Designing a minibinder against a Treponema RNA pseudouridine synthase

The target is an RNA pseudouridine synthase from Treponema, possibly a single domain of it. The site is built mostly from loops and mixes aromatic, glycine and charged residues. The binder has 65 residues, with a long opening loop and three helices.

Target sequence: MPISRIEVIREASKDSPFLIIKKPRGTASAPFFEGEKNCAVTLAASLFPELQNVKGKKPCEYGLIHRLDTQASGLLLIAATDEAYAFFFEAQKKGDFIKIYRALCSDDEGNAARLGGFPKPVSVRPLKAGDEFSASSYFRAYGKGRKSVRPVTENSNEAALKKKGSALYTTHIKIAERTAEGIIAQCSIAKGFRHQVRCHLAWNGLPVVGDELYNAGFGGEALEFECVALEFTNPVTGERVRVSTDFV

Starting binder: DEDDEEDEGRITDAQIEELKELFAENGLPLYIDEEDIFYIHEIMTFEEFKARAKAFIREQKEEEQ

Here is the predicted structure of the unmutated complex.
């Protein structure tokens, strides 16, 4: 088994009771079984054993605040105390904890139609650098083995509306740049649903390069999807914190 | 209609109880919730997950020796 490595971006301290790490592609955020190793949070806890004292939602996750999709890379927030954990848990529910993603996308207006199960997209074409829009939807499980999800909106058919979850999720999408390799999108969310950003992008003709589930043109590439910044309030100082991969 | 697509492969409460029993039989804790189910669905079937759970249990028993 290959040894996964995490990068420590910001160490915890008394006045900053949280750790920020960067998870590599292919490493799970959390273990499924207590004692299982080589997940992002357990690797962090091996470097900083005091993290094991945090009694988050589950013993084996310690202070992990959120998860990234396994094939995604990027920043994870880990509480270093029970008090910080409780604060961040509430912040996430209130929408005060923001996750920002960078994706390299195909420009493929027909993507959602080829995959099936999507309502009408919300984007307006053509898409150009600087354009911004929001995609909002409920979600339902979709496809063989329920490995993927689909957005559900008020314009979805009756069967889809009956299968939708109870919460509305919004992804704010900015077209940062058009390149020879594709379209670079910057996306931000507050509370998240599994595959939310990947699904909302695919819905709007911007499937992520390397996305086996949501890119109809998938050719075996690695997933080009990264959580590049986090924004939240420091529970001790009350100051707003922004941490990014470009401005450690 | 089209959205009556197959619901096959969604991990069930009975399947989760099966795993809890397996772990309990081996003296090991299991904490698995709805969020974990989402992440399992991302990468594997229940049968693949069960095989991984059995391998983990085997590894834990060997370390106790």
């Amino acid at each position: 088994m290959p040894i996964s490595r995490i990068e420590v971006i910001r160490e915890a301290s008394k006045d900053s009771p949280f750790l920020i790490i960067k998870k590599p592609r292919g490493t799970a955020s959390a273990p499924f079984f207590e004692g299982e190793k080589n997940c992002a949070v357990t690797l962090a806890a091996s470097l900083f054993p005091e993290l094991q004292n945090v009694k988050g939602k589950k013993p084996c996750e310690y202070g992990l605040i959120h998860r990234l999709d396994t094939q995604a890379s990027g920043l994870l927030l880990i509480a270093a105390t029970d008090e910080a954990y409780a604060f961040f848990f509430e912040a996430q529910k209130k929408g005060d904890f923001i996750k920002i993603y960078r994706a390299l996308c195909s420009d493929d207006e027909g993507n959602a139609a080829r995959l099936g199960g999507f309502p009408k997209p919300v984007s307006v074409r053509p898409l150009k650098a600087g354009d911004e829009f929001s995609a909002s939807s409920y979600f339902r499980a979709y496809g063989k083995g329920r490995k993927s999800v689909r957005p559900v909106t008020e314009n979805s058919n009756e069967a889809a509306l009956k299968k939708k979850g109870s919460a509305l999720y919004t992804t704010h999408i900015k077209i940062a740049e058009r390149t020879a390799e594709g379209i670079i999108a910057q996306c931000s969310i507050a509370k998240g649903f599994r595959h939310q950003v990947r699904c909302h992008l695919a819905w709007n003709g911007l499937p992520v390069v390397g996305d086996e589930l949501y890119n109809a043109g998938f050719g075996g590439e690695a997933l080009e999807f990264e959580c590049v910044a986090l924004e939240f309030t420091n529970p001790v100082t009350g100051e707003r914190v922004r941490v990014s991969t470009d401005f450690v | 209609d089209e959205d009556d697509e197959e619901d096959e492969g969604r991990i069930t409460d009975a399947q989760i109880e099966e795993l809890k029993e397996l772990f309990a039989e081996n003296g090991l804790p299991l904490y698995i919730d709805e969020e974990d189910i989402f992440y399992i669905h991302e990468i594997m079937t229940f049968e693949e997950f069960k095989a991984r759970a059995k391998a983990f249990i085997r590894e834990q028993k060997e370390e106790e020796q």

Every structure and outcome here is a computed prediction, and none is measured. Each variant is compared with the parent sequence, the best design so far. Residues belong to the binder unless marked as the target's.

Problem: What does Asp3→Glu do in the opening loop?

Solution: The modelled interface is essentially unchanged. The longer acid keeps the salt bridge to target Arg140 but loses contact with target Asn157, Ala159 and Lys163, apparently at little cost. The parent sequence stays.

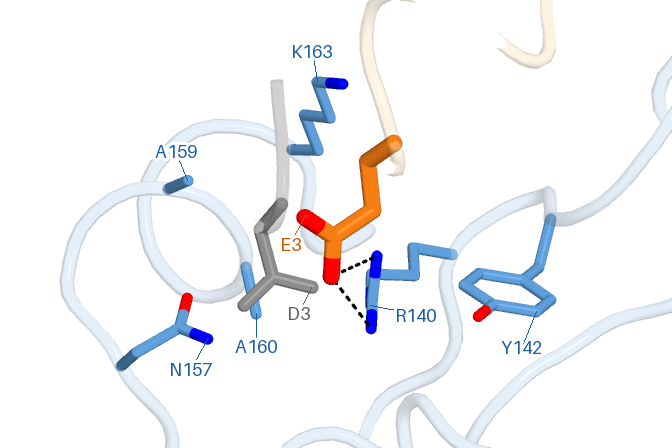
Asp3→Glu near target Arg140 and Lys163, with the old side chain gray, the new one orange and target residues blue. In every panel, a dashed line is a polar contact in that particular model; some don't hold up in repeat predictions, and the text doesn't count them.

Problem: What about Tyr39→Arg in helix 2?

Solution: The modelled interface improves, and Arg39 is carried forward. Like tyrosine, arginine lies against target Phe32 and Arg67, but it also hydrogen-bonds to the backbone of target Ala30. That bond, with a new salt bridge from Asp33 to target Lys58, may outweigh placing a positive charge near target Lys58 and Arg67.

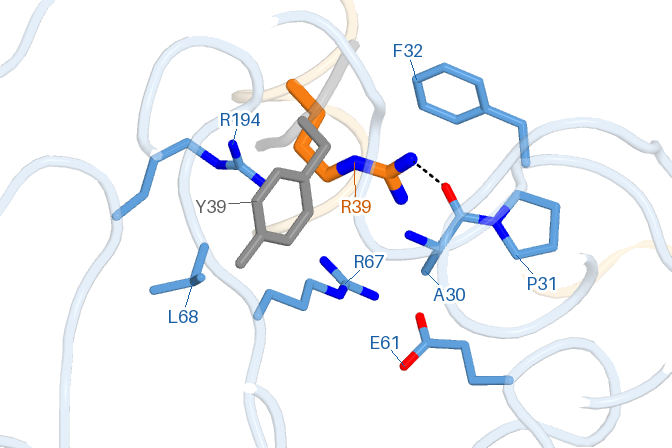
Tyr39→Arg beside target Ala30, Phe32 and Arg67.

Problem: How does helix 3 take Phe49→Ile + Arg52→Leu + Ala53→Asn?

Solution: The modelled interface deteriorates sharply, and the variant is dropped. The original residues cover target Phe32 and Phe33, with Arg52 also pairing with target Glu36. The variant cannot be placed reliably, so disruption of this cover is only a likely cause, and no single edit can be blamed.

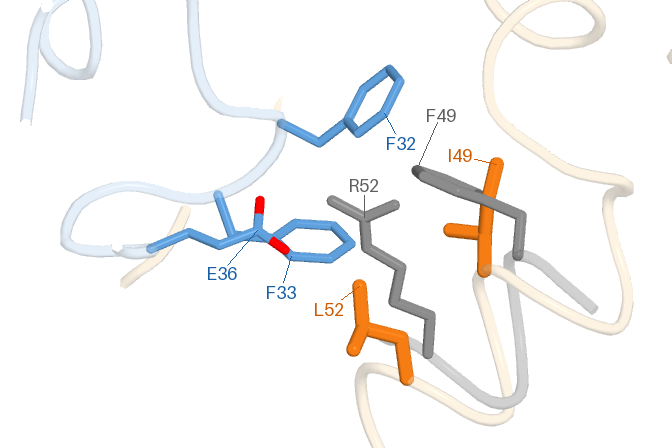
Arg52→Leu and Phe49→Ile, laid onto the earlier design's pose, near target Phe32, Phe33 and Glu36.

Problem: What follows from Phe23→Met + Asp33→Ser + Arg52→Asn?

Solution: A large deterioration leaves the position of the binder uncertain, and the parent sequence stands. The edits remove a helix 1 ring that meets target Phe33 and charges that pair with target Lys58 and Glu36. Arg52 is replaced in both this variant and the last, which is suggestive but does not isolate it.

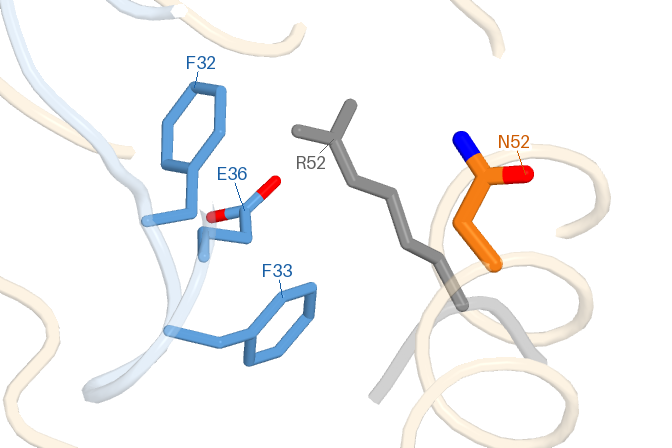
Arg52→Asn near target Phe32, Phe33 and Glu36.

Problem: What happens with Arg10→Tyr + Ile43→Glu?

Solution: Together they improve the modelled interface, and both are kept. In the opening loop, Arg10 sits against the equally positive target Arg146, whereas neutral tyrosine rests on target Gly145 and Arg146. In helix 2, Glu43 hydrogen-bonds to target Thr70, where isoleucine has no lasting contact. Either relieved repulsion or the new bond could be responsible.

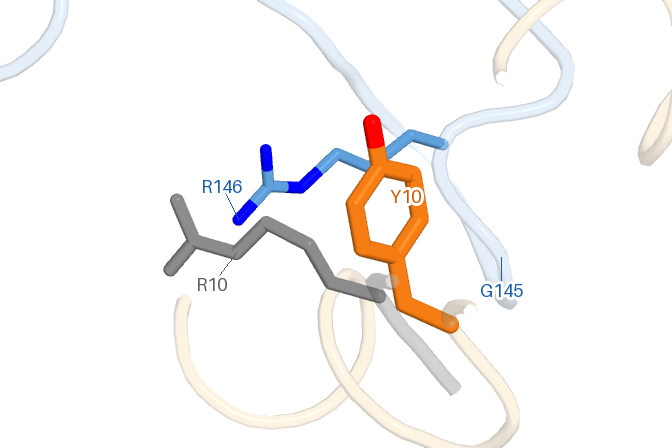
Arg10→Tyr beside target Gly145 and Arg146.

Problem: Does Glu63→Ala, near the end of helix 3, matter?

Solution: The modelled interface holds steady, so Glu63 stays. Alanine gives up a salt bridge to target Lys37. Such pairs often contribute little when water competes for both charges, which may apply here.

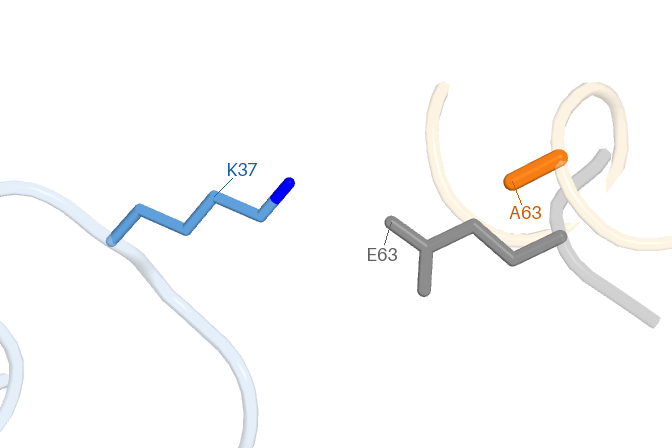
Glu63→Ala with target Lys37.

Problem: What comes of Asp3→Gln + Glu35→Asp?

Solution: There is no clear change, and neither edit is adopted. Gln3 loses the salt bridge to target Arg140 but hydrogen-bonds to target Lys163. In helix 2, the shorter Asp35 only grazes target Arg67, which glutamate pairs with. The opening loop rearranges its contacts, perhaps compensating.

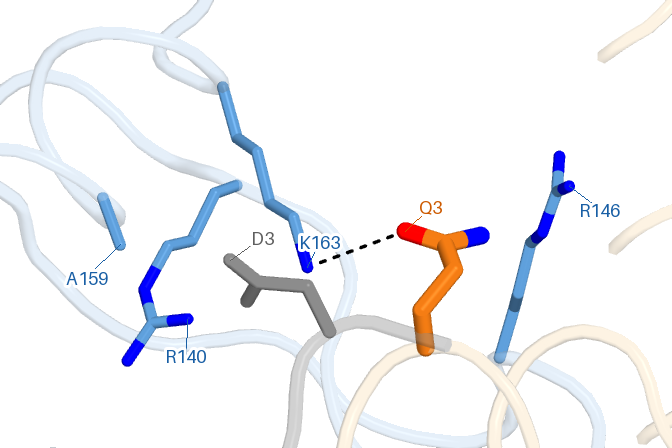
Asp3→Gln near target Arg140 and Lys163.

Problem: And Glu8→Ala in the opening loop?

Solution: The modelled interface stays level, and Glu8 remains. Contact with target Lys144 and a backbone hydrogen bond to target Gly145 both disappear, so neither seems essential.

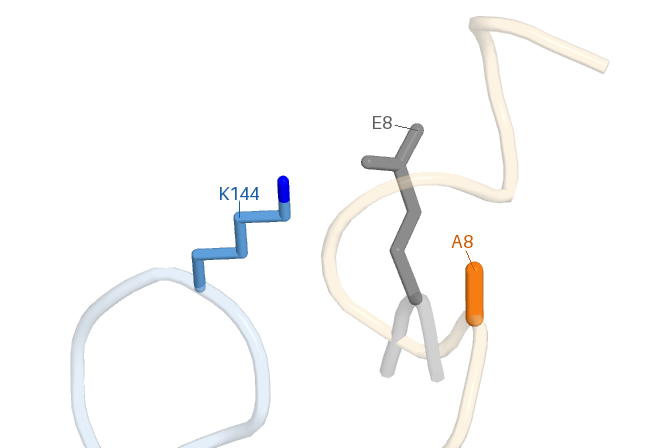
Glu8→Ala with target Lys144.

Problem: How does Phe23→Ile + Phe38→Gly + Glu63→Asp fare?

Solution: The modelled interface deteriorates severely, with no dependable placement, and the variant is discarded. Phe23 normally meets target Phe33, while Phe38 lies against target Arg146 and Arg194. Glycine removes that packing and tends to destabilize helices. Since Glu63 tolerates alanine, the two lost rings are the likelier causes, though they cannot be separated.

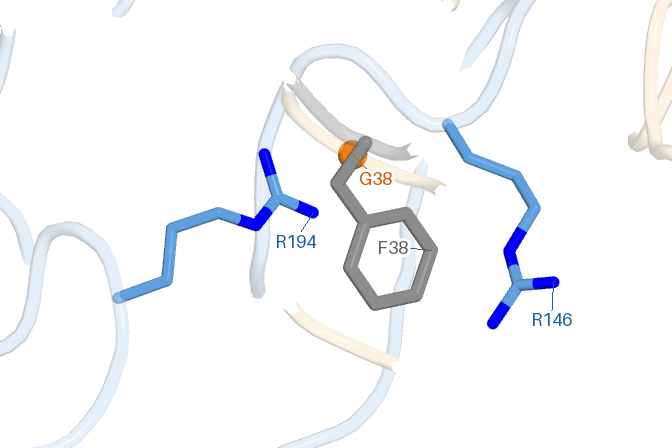
Phe38→Gly near target Arg146 and Arg194.

Problem: What does Glu42→Asn do in helix 2?

Solution: It leaves the modelled interface much as it is, and Glu42 is retained. A hydrogen bond to target His195 gives way to one with the backbone of target Lys147, plausibly an even trade.

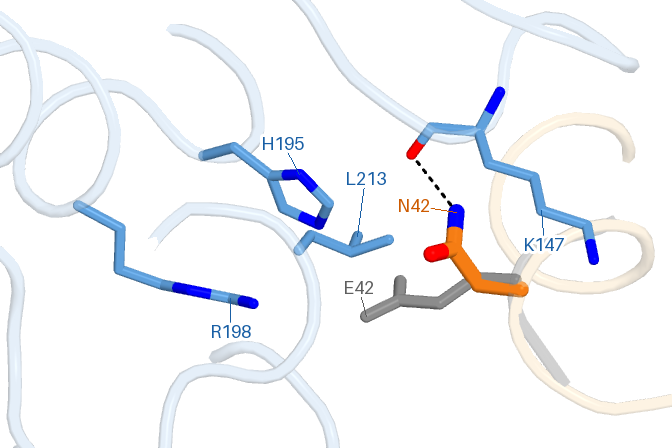
Glu42→Asn near target Lys147 and His195.

Problem: What is the effect of Arg39→Trp?

Solution: The modelled interface deteriorates, so Arg39 stays. Tryptophan spreads over target Phe32, Arg67, Leu68 and Asp69 but loses the hydrogen bond to target Ala30. Tyrosine also lacks that bond, suggesting that a long, flexible donor suits this spot better than a broad ring.

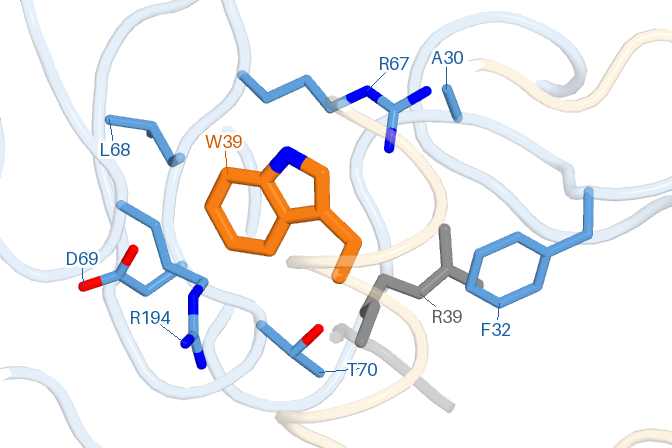
Arg39→Trp near target Ala30, Phe32 and Arg67.

Problem: How about Phe56→Glu in helix 3?

Solution: This edit makes the modelled interface deteriorate and is not kept. Phenylalanine rests on target Phe33 and Glu36. Glutamate still touches target Phe33 and gains a hydrogen bond to the backbone of target Gly35, but that probably cannot replace ring-to-ring packing. Arg52 also loses contact with target Phe32.

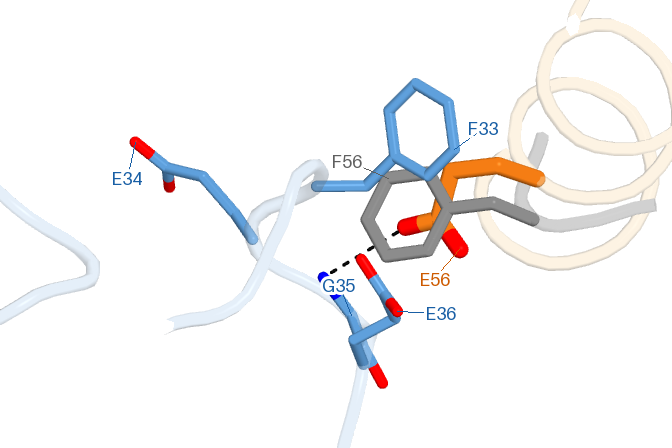
Phe56→Glu beside target Phe33, Gly35 and Glu36.

Problem: What results from Glu6→Asp + Tyr10→Phe + Phe38→Tyr?

Solution: The modelled interface hardly moves, and the parent sequence is retained. In the opening loop, Asp6 preserves the salt bridge to target Lys163, and Phe10 still meets target Arg146. Tyr38 lies against target Arg146 and Arg194 as phenylalanine does. Similar chemistry appears to do similar work.

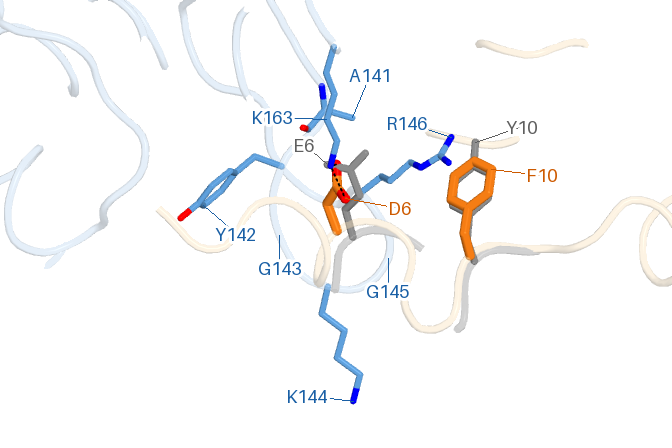
Glu6→Asp and Tyr10→Phe along the target stretch from Ala141 to Arg146, with target Lys163.

Problem: What do the loop edits Asp3→Tyr + Tyr10→Val + Tyr31→Asn do?

Solution: The modelled interface improves, and all three enter the parent sequence. Tyr3 gives up the salt bridge to target Arg140 and just brushes target Tyr142. Val10 keeps contact with target Gly145 and Arg146, so a ring seems unnecessary there. Asn31 makes a backbone hydrogen bond with target Lys58, which tyrosine only skims. The credit belongs to the set.

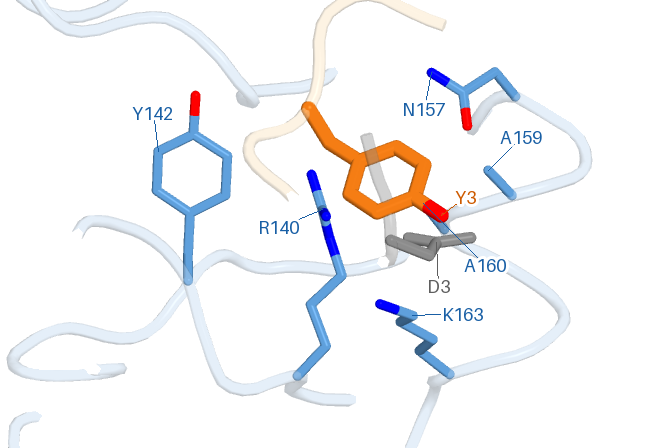
Asp3→Tyr near target Arg140 and Tyr142, with the old binder laid onto the new pose.

Problem: What does His41→Thr do in helix 2?

Solution: The result is a deterioration, so His41 stays. Both residues only lightly touch target Gly145 and Lys147, which explains little. The effect may be indirect, since Glu42 loses contact with target Leu213 and Met44 with target Phe32.

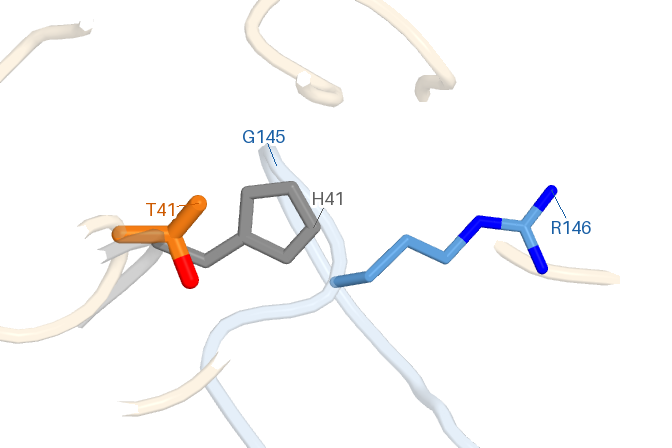
His41→Thr near target Gly145 and Arg146.

Problem: What happens with Tyr3→Glu + Asp13→Lys?

Solution: The modelled interface deteriorates, and neither edit is kept. Glu3, like tyrosine, makes only glancing contact with target Tyr142, and position 13 in helix 1 has no stable target partner before or after. The contacts do not explain this result.

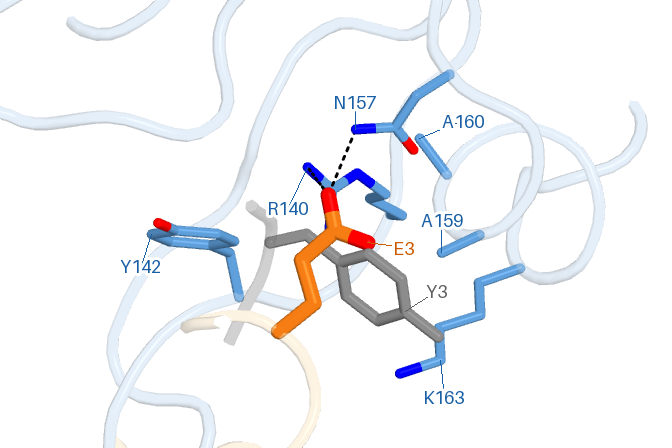
Tyr3→Glu near target Tyr142 and Lys163.

The best design differs from the start by Asp3→Tyr + Arg10→Val + Tyr31→Asn + Tyr39→Arg + Ile43→Glu. Its modelled interface is greatly improved and is predicted with confidence.

Final binder: DEYDEEDEGVITDAQIEELKELFAENGLPLNIDEEDIFRIHEEMTFEEFKARAKAFIREQKEEEQ

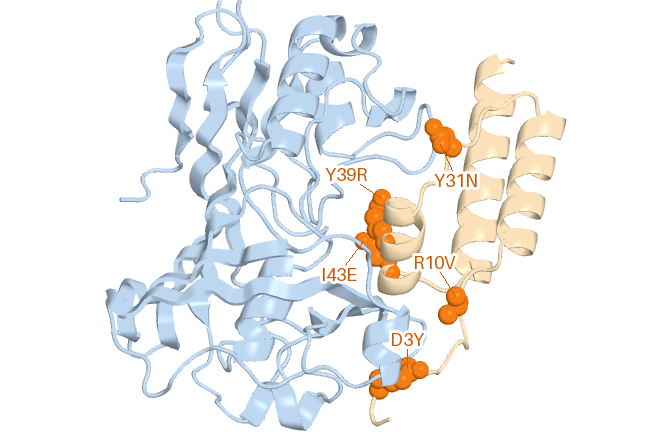
The final complex, with the target pale blue, the binder pale orange and side chains that differ from the start as orange spheres.

What does this target want? The predictions favor a largely hydrophobic cover over target Phe32 and Phe33, supplied by Phe23, Leu30, Ile32, Ile40, Met44, Phe49, Ala53 and Phe56, with Arg52 reaching target Glu36. Of these, only Phe56 is tested alone. They also favor arginine at 39 to reach the backbone of target Ala30, an aromatic ring at 38 against target Arg194, and histidine over threonine at 41.

Around this core, the best model has acids at 33, 35 and 36 facing target Lys58, Arg67 and Arg194, hydrogen-bonding side chains at 42 and 43, and an uncharged residue at 10 beside target Arg146. Positions 3, 8 and 63 appear more tolerant. The predictions argue against a bulky ring at 39, an acid at 56, and combined edits that strip away the rings and Arg52 surrounding the two target phenylalanines.